Reading the interface between a nanobody and ribosomal protein uS15

The starting design is a 116-residue nanobody that sits against a mostly helical surface of its target, small ribosomal subunit protein uS15, using all three CDR loops. Every structure and outcome here comes from computer models of the pair, not from measurement.

Target sequence: MALSAQEKDAIVKEHQTSETDTGSPEVQIALLTANINKLQGHFADHKQDHHSRRGLIRMVNQRRKLLDYLKGKDVNRYAALIQKLGLRR

Starting binder sequence: EVQLVESGGGLVQAGGSLGLSCSASGLTSNIIFDGWYRQAPGKQREFVARIMYLGETHYADTVKGRFTISRDNAKNTVYLQMNSLKPEDTAVYYCSSLDEDGDEYWGQGTLVTVSS

Predicted structure:
Amino acid sequence: MALSAQEKDAIVKEHQTSETDTGSPEVQIALLTANINKLQGHFADHKQDHHSRRGLIRMVNQRRKLLDYLKGKDVNRYAALIQKLGLRR
Amino acid sequence: EVQLVESGGGLVQAGGSLGLSCSASGLTSNIIFDGWYRQAPGKQREFVARIMYLGETHYADTVKGRFTISRDNAKNTVYLQMNSLKPEDTAVYYCSSLDEDGDEYWGQGTLVTVSS
Repeated sequence: MALSAQEKDAIVKEHQTSETDTGSPEVQIALLTANINKLQGHFADHKQDHHSRRGLIRMVNQRRKLLDYLKGKDVNRYAALIQKLGLRR
Repeated sequence: EVQLVESGGGLVQAGGSLGLSCSASGLTSNIIFDGWYRQAPGKQREFVARIMYLGETHYADTVKGRFTISRDNAKNTVYLQMNSLKPEDTAVYYCSSLDEDGDEYWGQGTLVTVSS
């Protein structure tokens, strides 16, 4: 289940660091988080849904890498994003 | 060797509460999510709850508001707090972990019996 173009645009606008920002870590992590949540609601425990499971795994790993990058680059931006997205440990 | 060991199962009266735990050992890769599943006699295994690495949780509709999944990363232990138990919750409860390489691990199960 992919995000619609309208869903993507809303997320970009909410998280962009400037009006032209479509690719910052914040935007990418927010888009991944929305996709993960959408796929999680669809995620089946049946063996036939292997593609959704593998896609979920890839997105979670990609988000982890971006979060690690952002934390290393700017811990304040990282903390703000974690709080804004409702992510916690 | 990766091992998941459930504990906390038992007999409880309807309306009661029970806490399950799942201890993991032998992990060689990062876990990306942990879950609880259950299987009642004669039925297919069904999803109960999942917790992801950064704390996002998801629940089956049948347990929302009554069950809470949590994780203690320091102890490599996942918990399922079950409140307001119903006879329909009677099942063998299994914990499951999925690592970043896509390998899935399962425990042996712990029986929960909810009497009316």

Numbering is sequential along each chain, not by an antibody scheme. The binder's Ile32, Phe33, Met52 and Leu98 cover a hydrophobic patch formed by target Ile36, Leu56, Ile57 and Val60. Around it, binder Glu56, Glu100 and Glu104 form salt bridges with target Arg63, Arg64 and Arg53, respectively. Each step edits the baseline, the best binder so far.

What follows from changing Leu54 to Trp and His58 to Asn? Leu54 touches target Leu87 and shares a backbone hydrogen bond with Arg88, while His58 meets target Gln40. Predicted binding is weaker, and the variant has no reliable placement, so neither edit can be singled out.

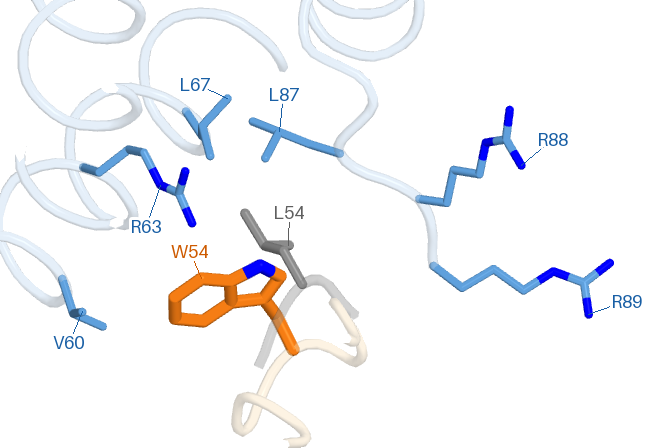
Leu54 to Trp near target Leu87 and Arg88, with the old side chain gray, the new one orange and target residues blue. These views use one predicted model apiece and draw its polar contacts as dashes; only those that persist from model to model count as bonds in the text.

What if those same contacts are tested with Leu54 to Pro and His58 to Phe? The modelled interface improves, and both edits enter the baseline. Pro54 lies against target Leu67 and Leu87, and Phe58 against target Asn37 and Gln40. The backbones of binder Ile31 and Tyr53 gain hydrogen bonds to target Arg64 and Arg63, respectively. Proline may steady the loop while phenylalanine covers more helix, but their shares are unknown.

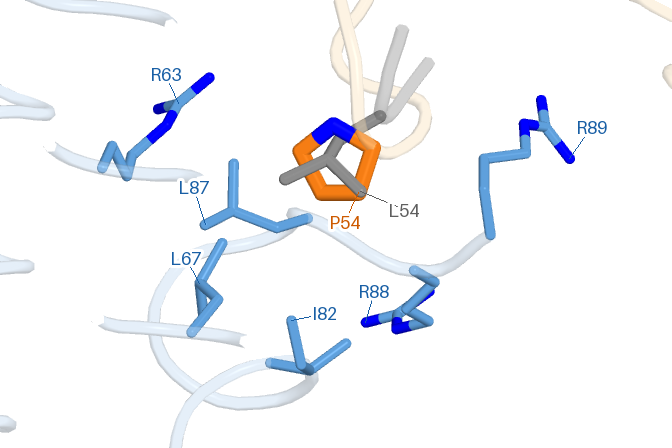
Leu54 to Pro near target Leu67 and Leu87.

Binder Tyr53 rests on target Arg64 and hydrogen-bonds to Asp68, while Gly102 grazes target Arg53 and Ile57. How do Tyr53 to Phe and Gly102 to Phe fare? The predicted loss is large, with no dependable pose. The missing hydroxyl or the added bulk could be responsible.

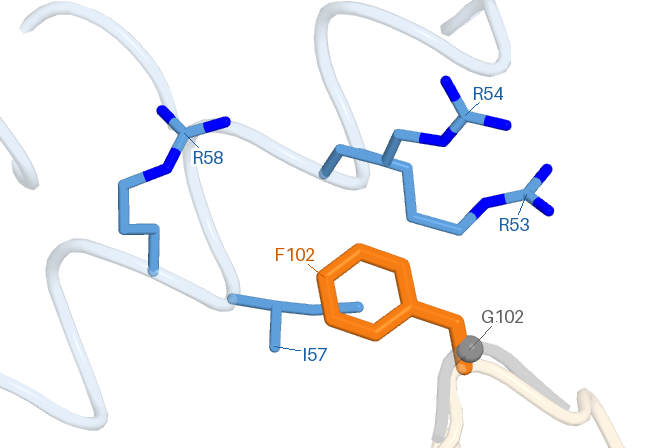
Gly102 to Phe, overlaid on the baseline pose, near target Arg53 and Ile57.

What about Phe33 to Leu with Glu56 to Ile? Phe33 contacts target Leu56, and Glu56 engages target Arg63, Asn37 and Leu87. Predicted affinity decreases sharply, and the binder's position becomes uncertain. Isoleucine cannot form the salt bridge, a plausible cause, though the other edit may contribute.

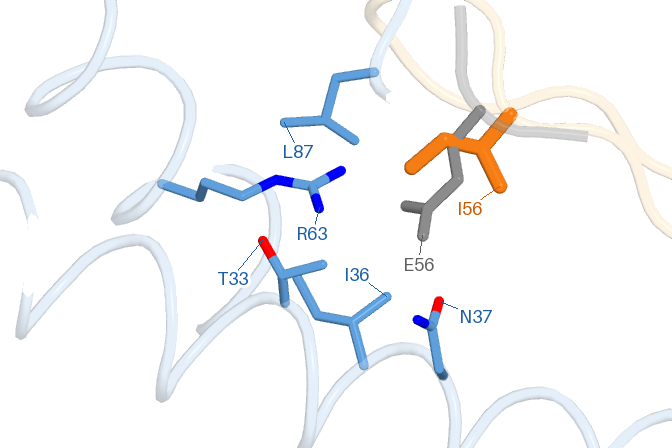
Glu56 to Ile near target Asn37, Arg63 and Leu87.

Binder Arg50 only brushes target Gln40 and Phe43, whereas Tyr53 engages target Arg63, Arg64 and Asp68. What do Arg50 to Asn and Tyr53 to Asp do? The predicted effect is negative. Asn50 hydrogen-bonds to target Gln40 and Asp53 forms a salt bridge with target Arg64, but binder Ile31 loses its bond to that arginine and Pro54 leaves target Leu67. The new polar pairs apparently cannot repay those losses.

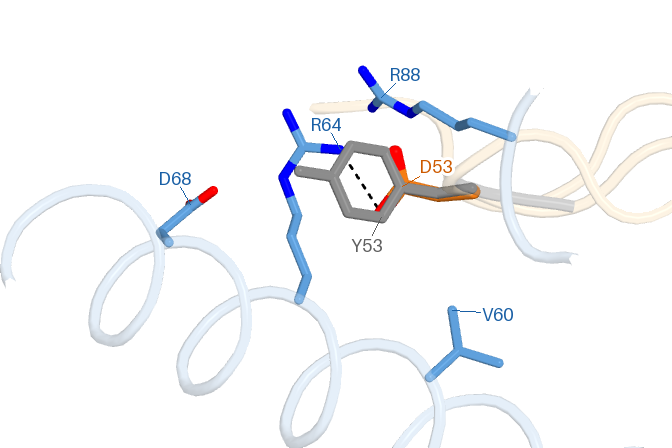
Tyr53 to Asp near target Arg64 and Asp68.

Suppose Tyr53 to His, beside target Arg64, accompanies Ile32 to Lys, where isoleucine covers target Ile57 and Val60. What results? Predicted binding is far weaker, and no trustworthy arrangement emerges. A charge on a hydrophobic patch is probably costly, although this step does not isolate it.

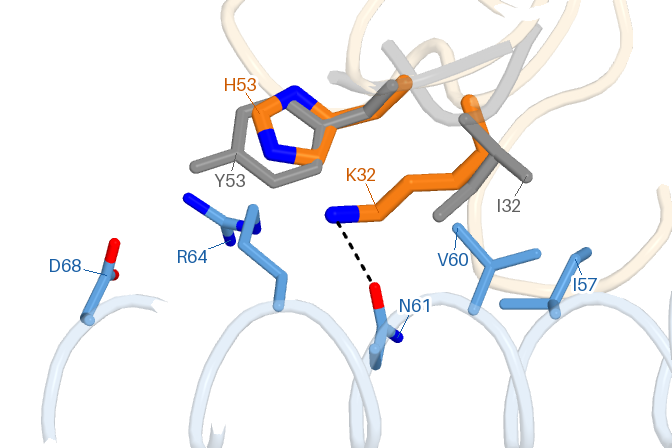
Tyr53 to His and Ile32 to Lys near target Ile57, Val60 and Arg64.

What does Phe58 to Asn do alone, replacing the ring that lies on target Asn37 and Gln40? The modelled interface deteriorates, leaving no clear pose. Although those target residues are polar, they seem to prefer a broad, flat partner to a small amide.

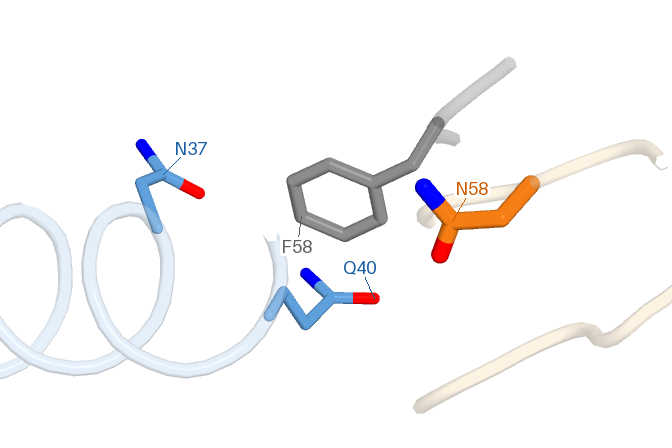
Phe58 to Asn near target Asn37 and Gln40.

Binder Gly55 skims target Leu87, Arg88 and Arg89. What comes of Gly55 to Ser? The result is a predicted loss. Serine hydrogen-bonds to the backbone of all three, while binder Phe58 trades target Asn37 for Ala44. These contacts do not explain the loss; perhaps the turn needs glycine's backbone freedom.

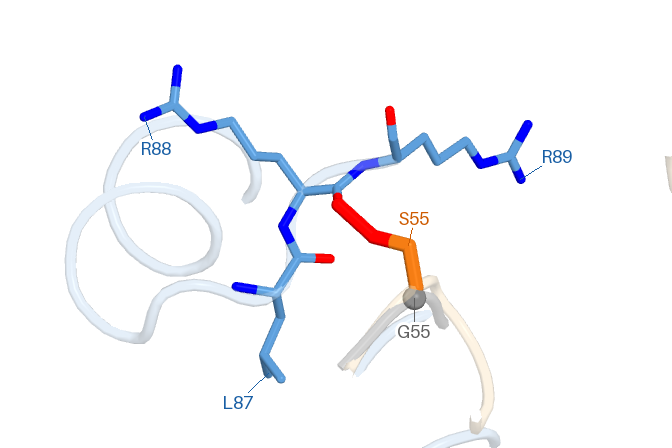
Gly55 to Ser near target Leu87, Arg88 and Arg89.

How does the baseline respond to Tyr53 to Gly and Glu56 to Asn, which replace the ring on target Arg64 and the charge facing target Arg63? The predicted effect is strongly negative, and the binder cannot be placed with confidence. Weakening the hold on both arginines is a likely reason.

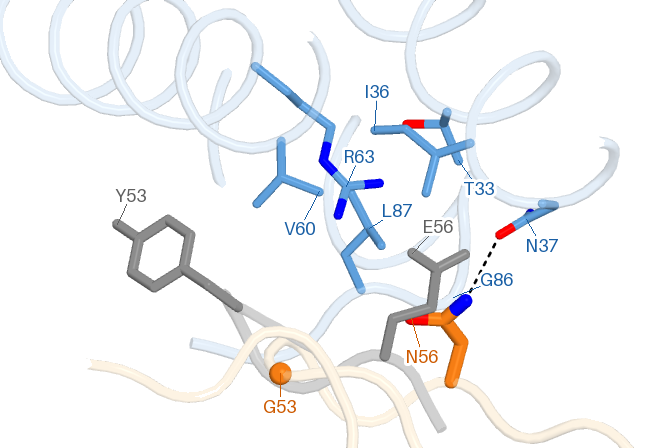
Tyr53 to Gly and Glu56 to Asn near target Asn37, Val60 and Arg63.

What happens with Phe58 to Ser and Gly102 to Trp? Phe58 covers target Asn37 and Gln40, and Gly102 just reaches target Arg53 and Ile57. Predicted affinity decreases greatly, without a settled pose. Lost ring contact, crowding by tryptophan, or both could account for it.

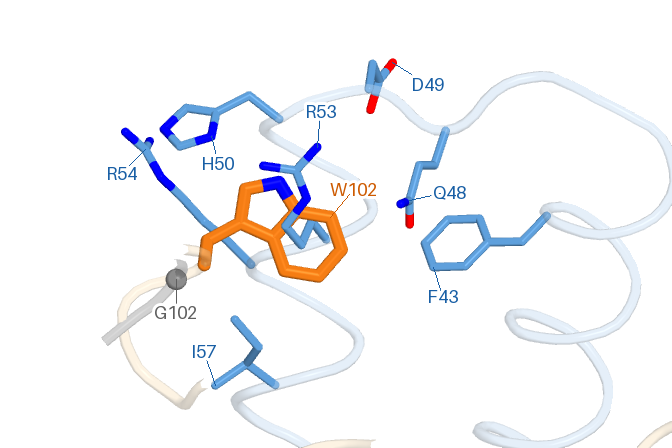
Gly102 to Trp, overlaid on the baseline pose, near target Arg53 and Ile57.

Binder Asp99 and Gly102 each lightly touch target Ile57. What is the effect of Asp99 to Asn and Gly102 to Thr? Predicted binding is about the same, so the baseline stays. Thr102 leans on target Ile57 and Asn99 makes no lasting contact, suggesting that this edge tolerates modest changes.

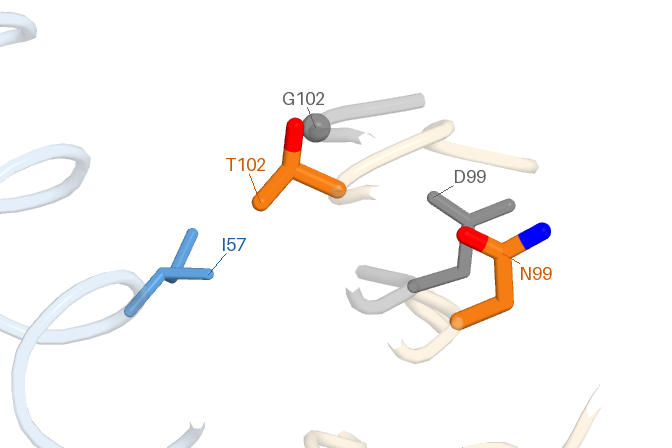
Asp99 to Asn and Gly102 to Thr near target Ile57, with the old binder overlaid on the new pose.

What does Phe33 to His do to a ring that contacts target Leu56? It brings a predicted gain and is carried forward. His33 scarcely reaches that leucine, but binder Arg50 now rests on target Gln40 and binder Met52 on target Val60. The smaller ring may let its neighbors settle closer.

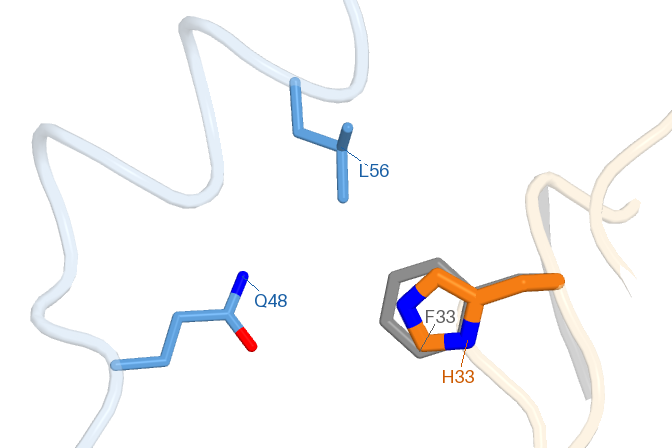
Phe33 to His near target Gln48 and Leu56.

Binder Met52 touches target Ile36, Gln40, Leu56 and Val60, while Glu56 pairs with target Arg63 and touches Leu87. How do Met52 to Ile and Glu56 to Asp compare? Predicted affinity increases, and both join the baseline. Ile52 keeps those partners except target Leu56, Asp56 keeps both of its own, and binder Ile51 now meets target Arg89. Shorter, less flexible side chains may make similar contacts at lower cost, though neither edit is tested alone.

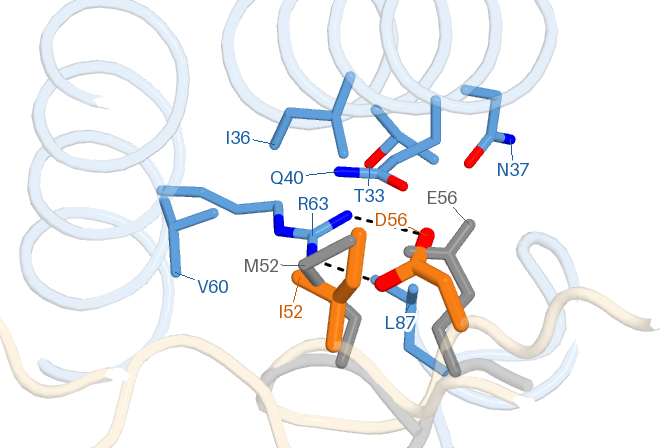
Met52 to Ile and Glu56 to Asp near target Ile36, Val60 and Arg63.

What follows from Tyr53 to Asn alone, given that the tyrosine lies on target Arg64 and bonds through its backbone to target Arg63? The modelled interface deteriorates severely. The backbone bond survives, but the packing on Arg64 disappears, as does that arginine's bond to binder Ile31. Binder Glu100 gains a salt bridge to it, which seems a poor substitute for the ring.

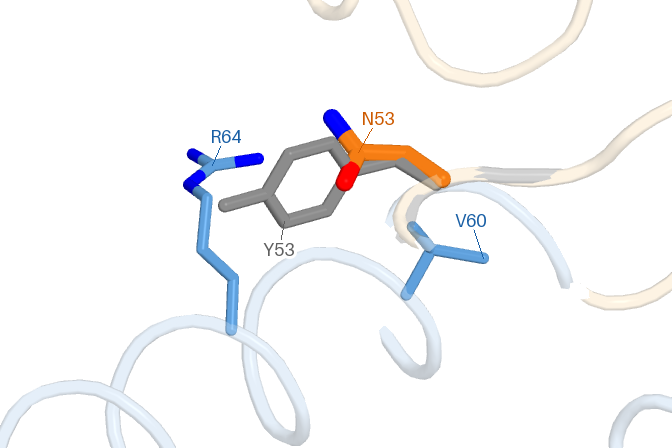
Tyr53 to Asn near target Val60 and Arg64.

Binder Asp56 forms a salt bridge with target Arg63 and touches Leu87. What about Asp56 to Ser? Predicted binding is weaker. Serine keeps only a hydrogen bond to the arginine, so the missing charge and packing probably matter.

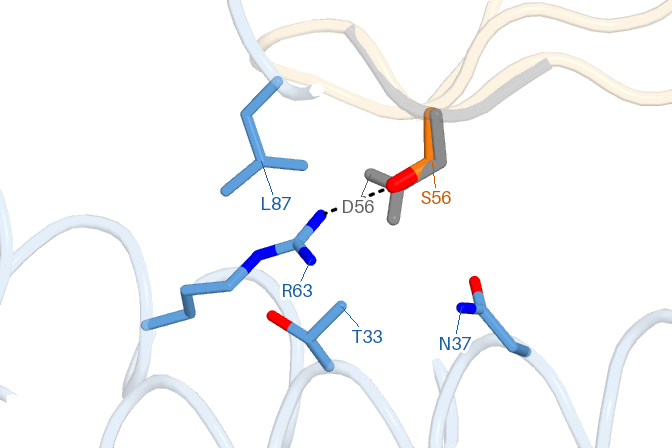
Asp56 to Ser near target Arg63 and Leu87.

How does Phe58 to Tyr fare against target Asn37 and Gln40? The predicted effect is roughly neutral, and Phe58 stays. Tyrosine covers the same residues, although binder Ile51 loses touch with target Arg89. The shared ring appears to be what counts.

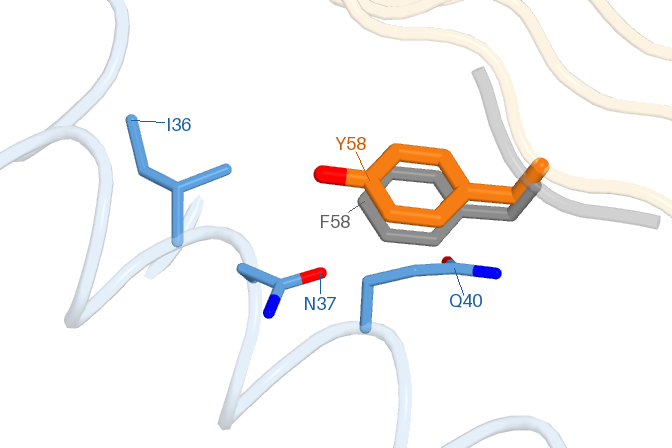
Phe58 to Tyr near target Ile36, Asn37 and Gln40.

Binder Asp34 has no consistent target contact. What does Asp34 to Thr change? Predicted affinity is essentially unchanged, and the edit is not kept. Threonine finds no steady partner either, which likely explains the indifference.

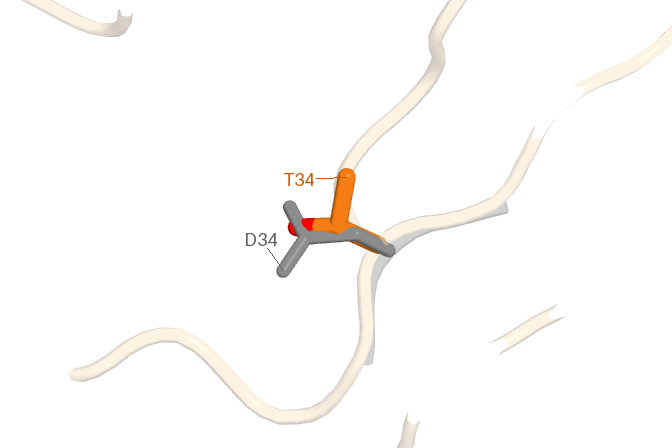
Asp34 to Thr, with no target residue close enough to draw.

What comes of Phe58 to Leu and Leu98 to Lys? Phe58 lies on target Asn37 and Gln40, and Leu98 on target Arg53 and Ile57. A large predicted loss follows, with no reliable placement. Lysine may be repelled by the arginine, and removing the ring may add to the cost.

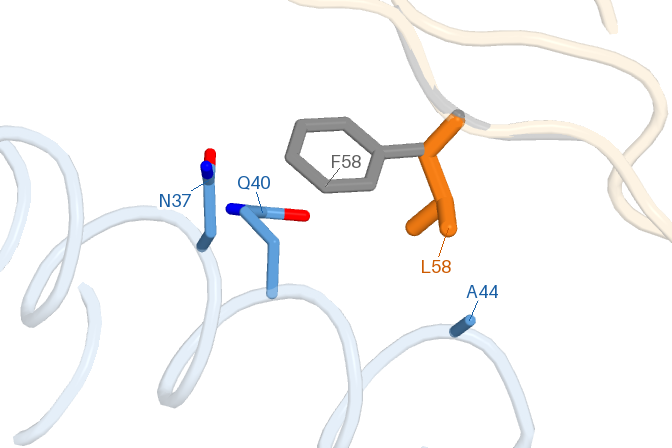
Phe58 to Leu, overlaid on the baseline pose, near target Asn37, Gln40 and Ala44.

Binder Asn30 touches target Arg64, and Leu98 still covers target Arg53 and Ile57. What do Asn30 to His and Leu98 to Gly yield? Predicted binding is much weaker. His30 keeps its contact, but Gly98 holds nothing, and binder Ile31 loses its bond to target Arg64. Losing leucine's packing is the likelier cause, though it is not isolated.

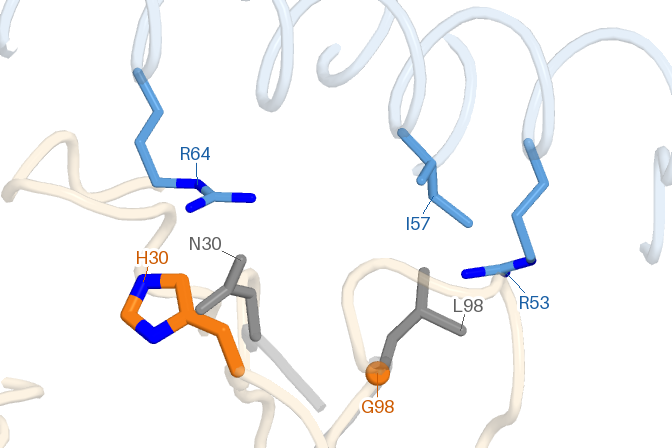
Asn30 to His and Leu98 to Gly near target Arg53, Ile57 and Arg64.

The best design carries Phe33 to His, Met52 to Ile, Leu54 to Pro, Glu56 to Asp and His58 to Phe. Its predicted binding is far stronger than the starting design's, and its interface is modelled with moderate confidence.

Final binder sequence: EVQLVESGGGLVQAGGSLGLSCSASGLTSNIIHDGWYRQAPGKQREFVARIIYPGDTFYADTVKGRFTISRDNAKNTVYLQMNSLKPEDTAVYYCSSLDEDGDEYWGQGTLVTVSS

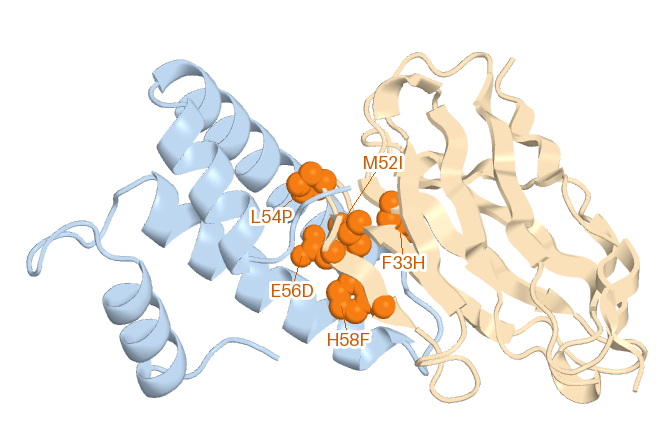
The final complex, with the target pale blue, the binder pale orange and side chains that differ from the start as orange spheres.

Against this target, the predictions favor an interface centered on CDR2: tyrosine at binder position 53 against target Arg64, an acidic residue at 56 facing target Arg63, and phenylalanine or tyrosine at 58 over target Asn37 and Gln40. They also prefer glycine to serine at binder position 55, and histidine to phenylalanine at 33. On the evidence of paired edits, they favor Pro54 against target Leu67 and Leu87, and hydrophobic side chains at binder positions 32, 52 and 98 over target Ile36, Ile57 and Val60. They argue against lysine on that patch, probably against bulky rings at binder position 102, and against trading the rings at binder positions 53 and 58 for small polar groups, even when a new salt bridge appears.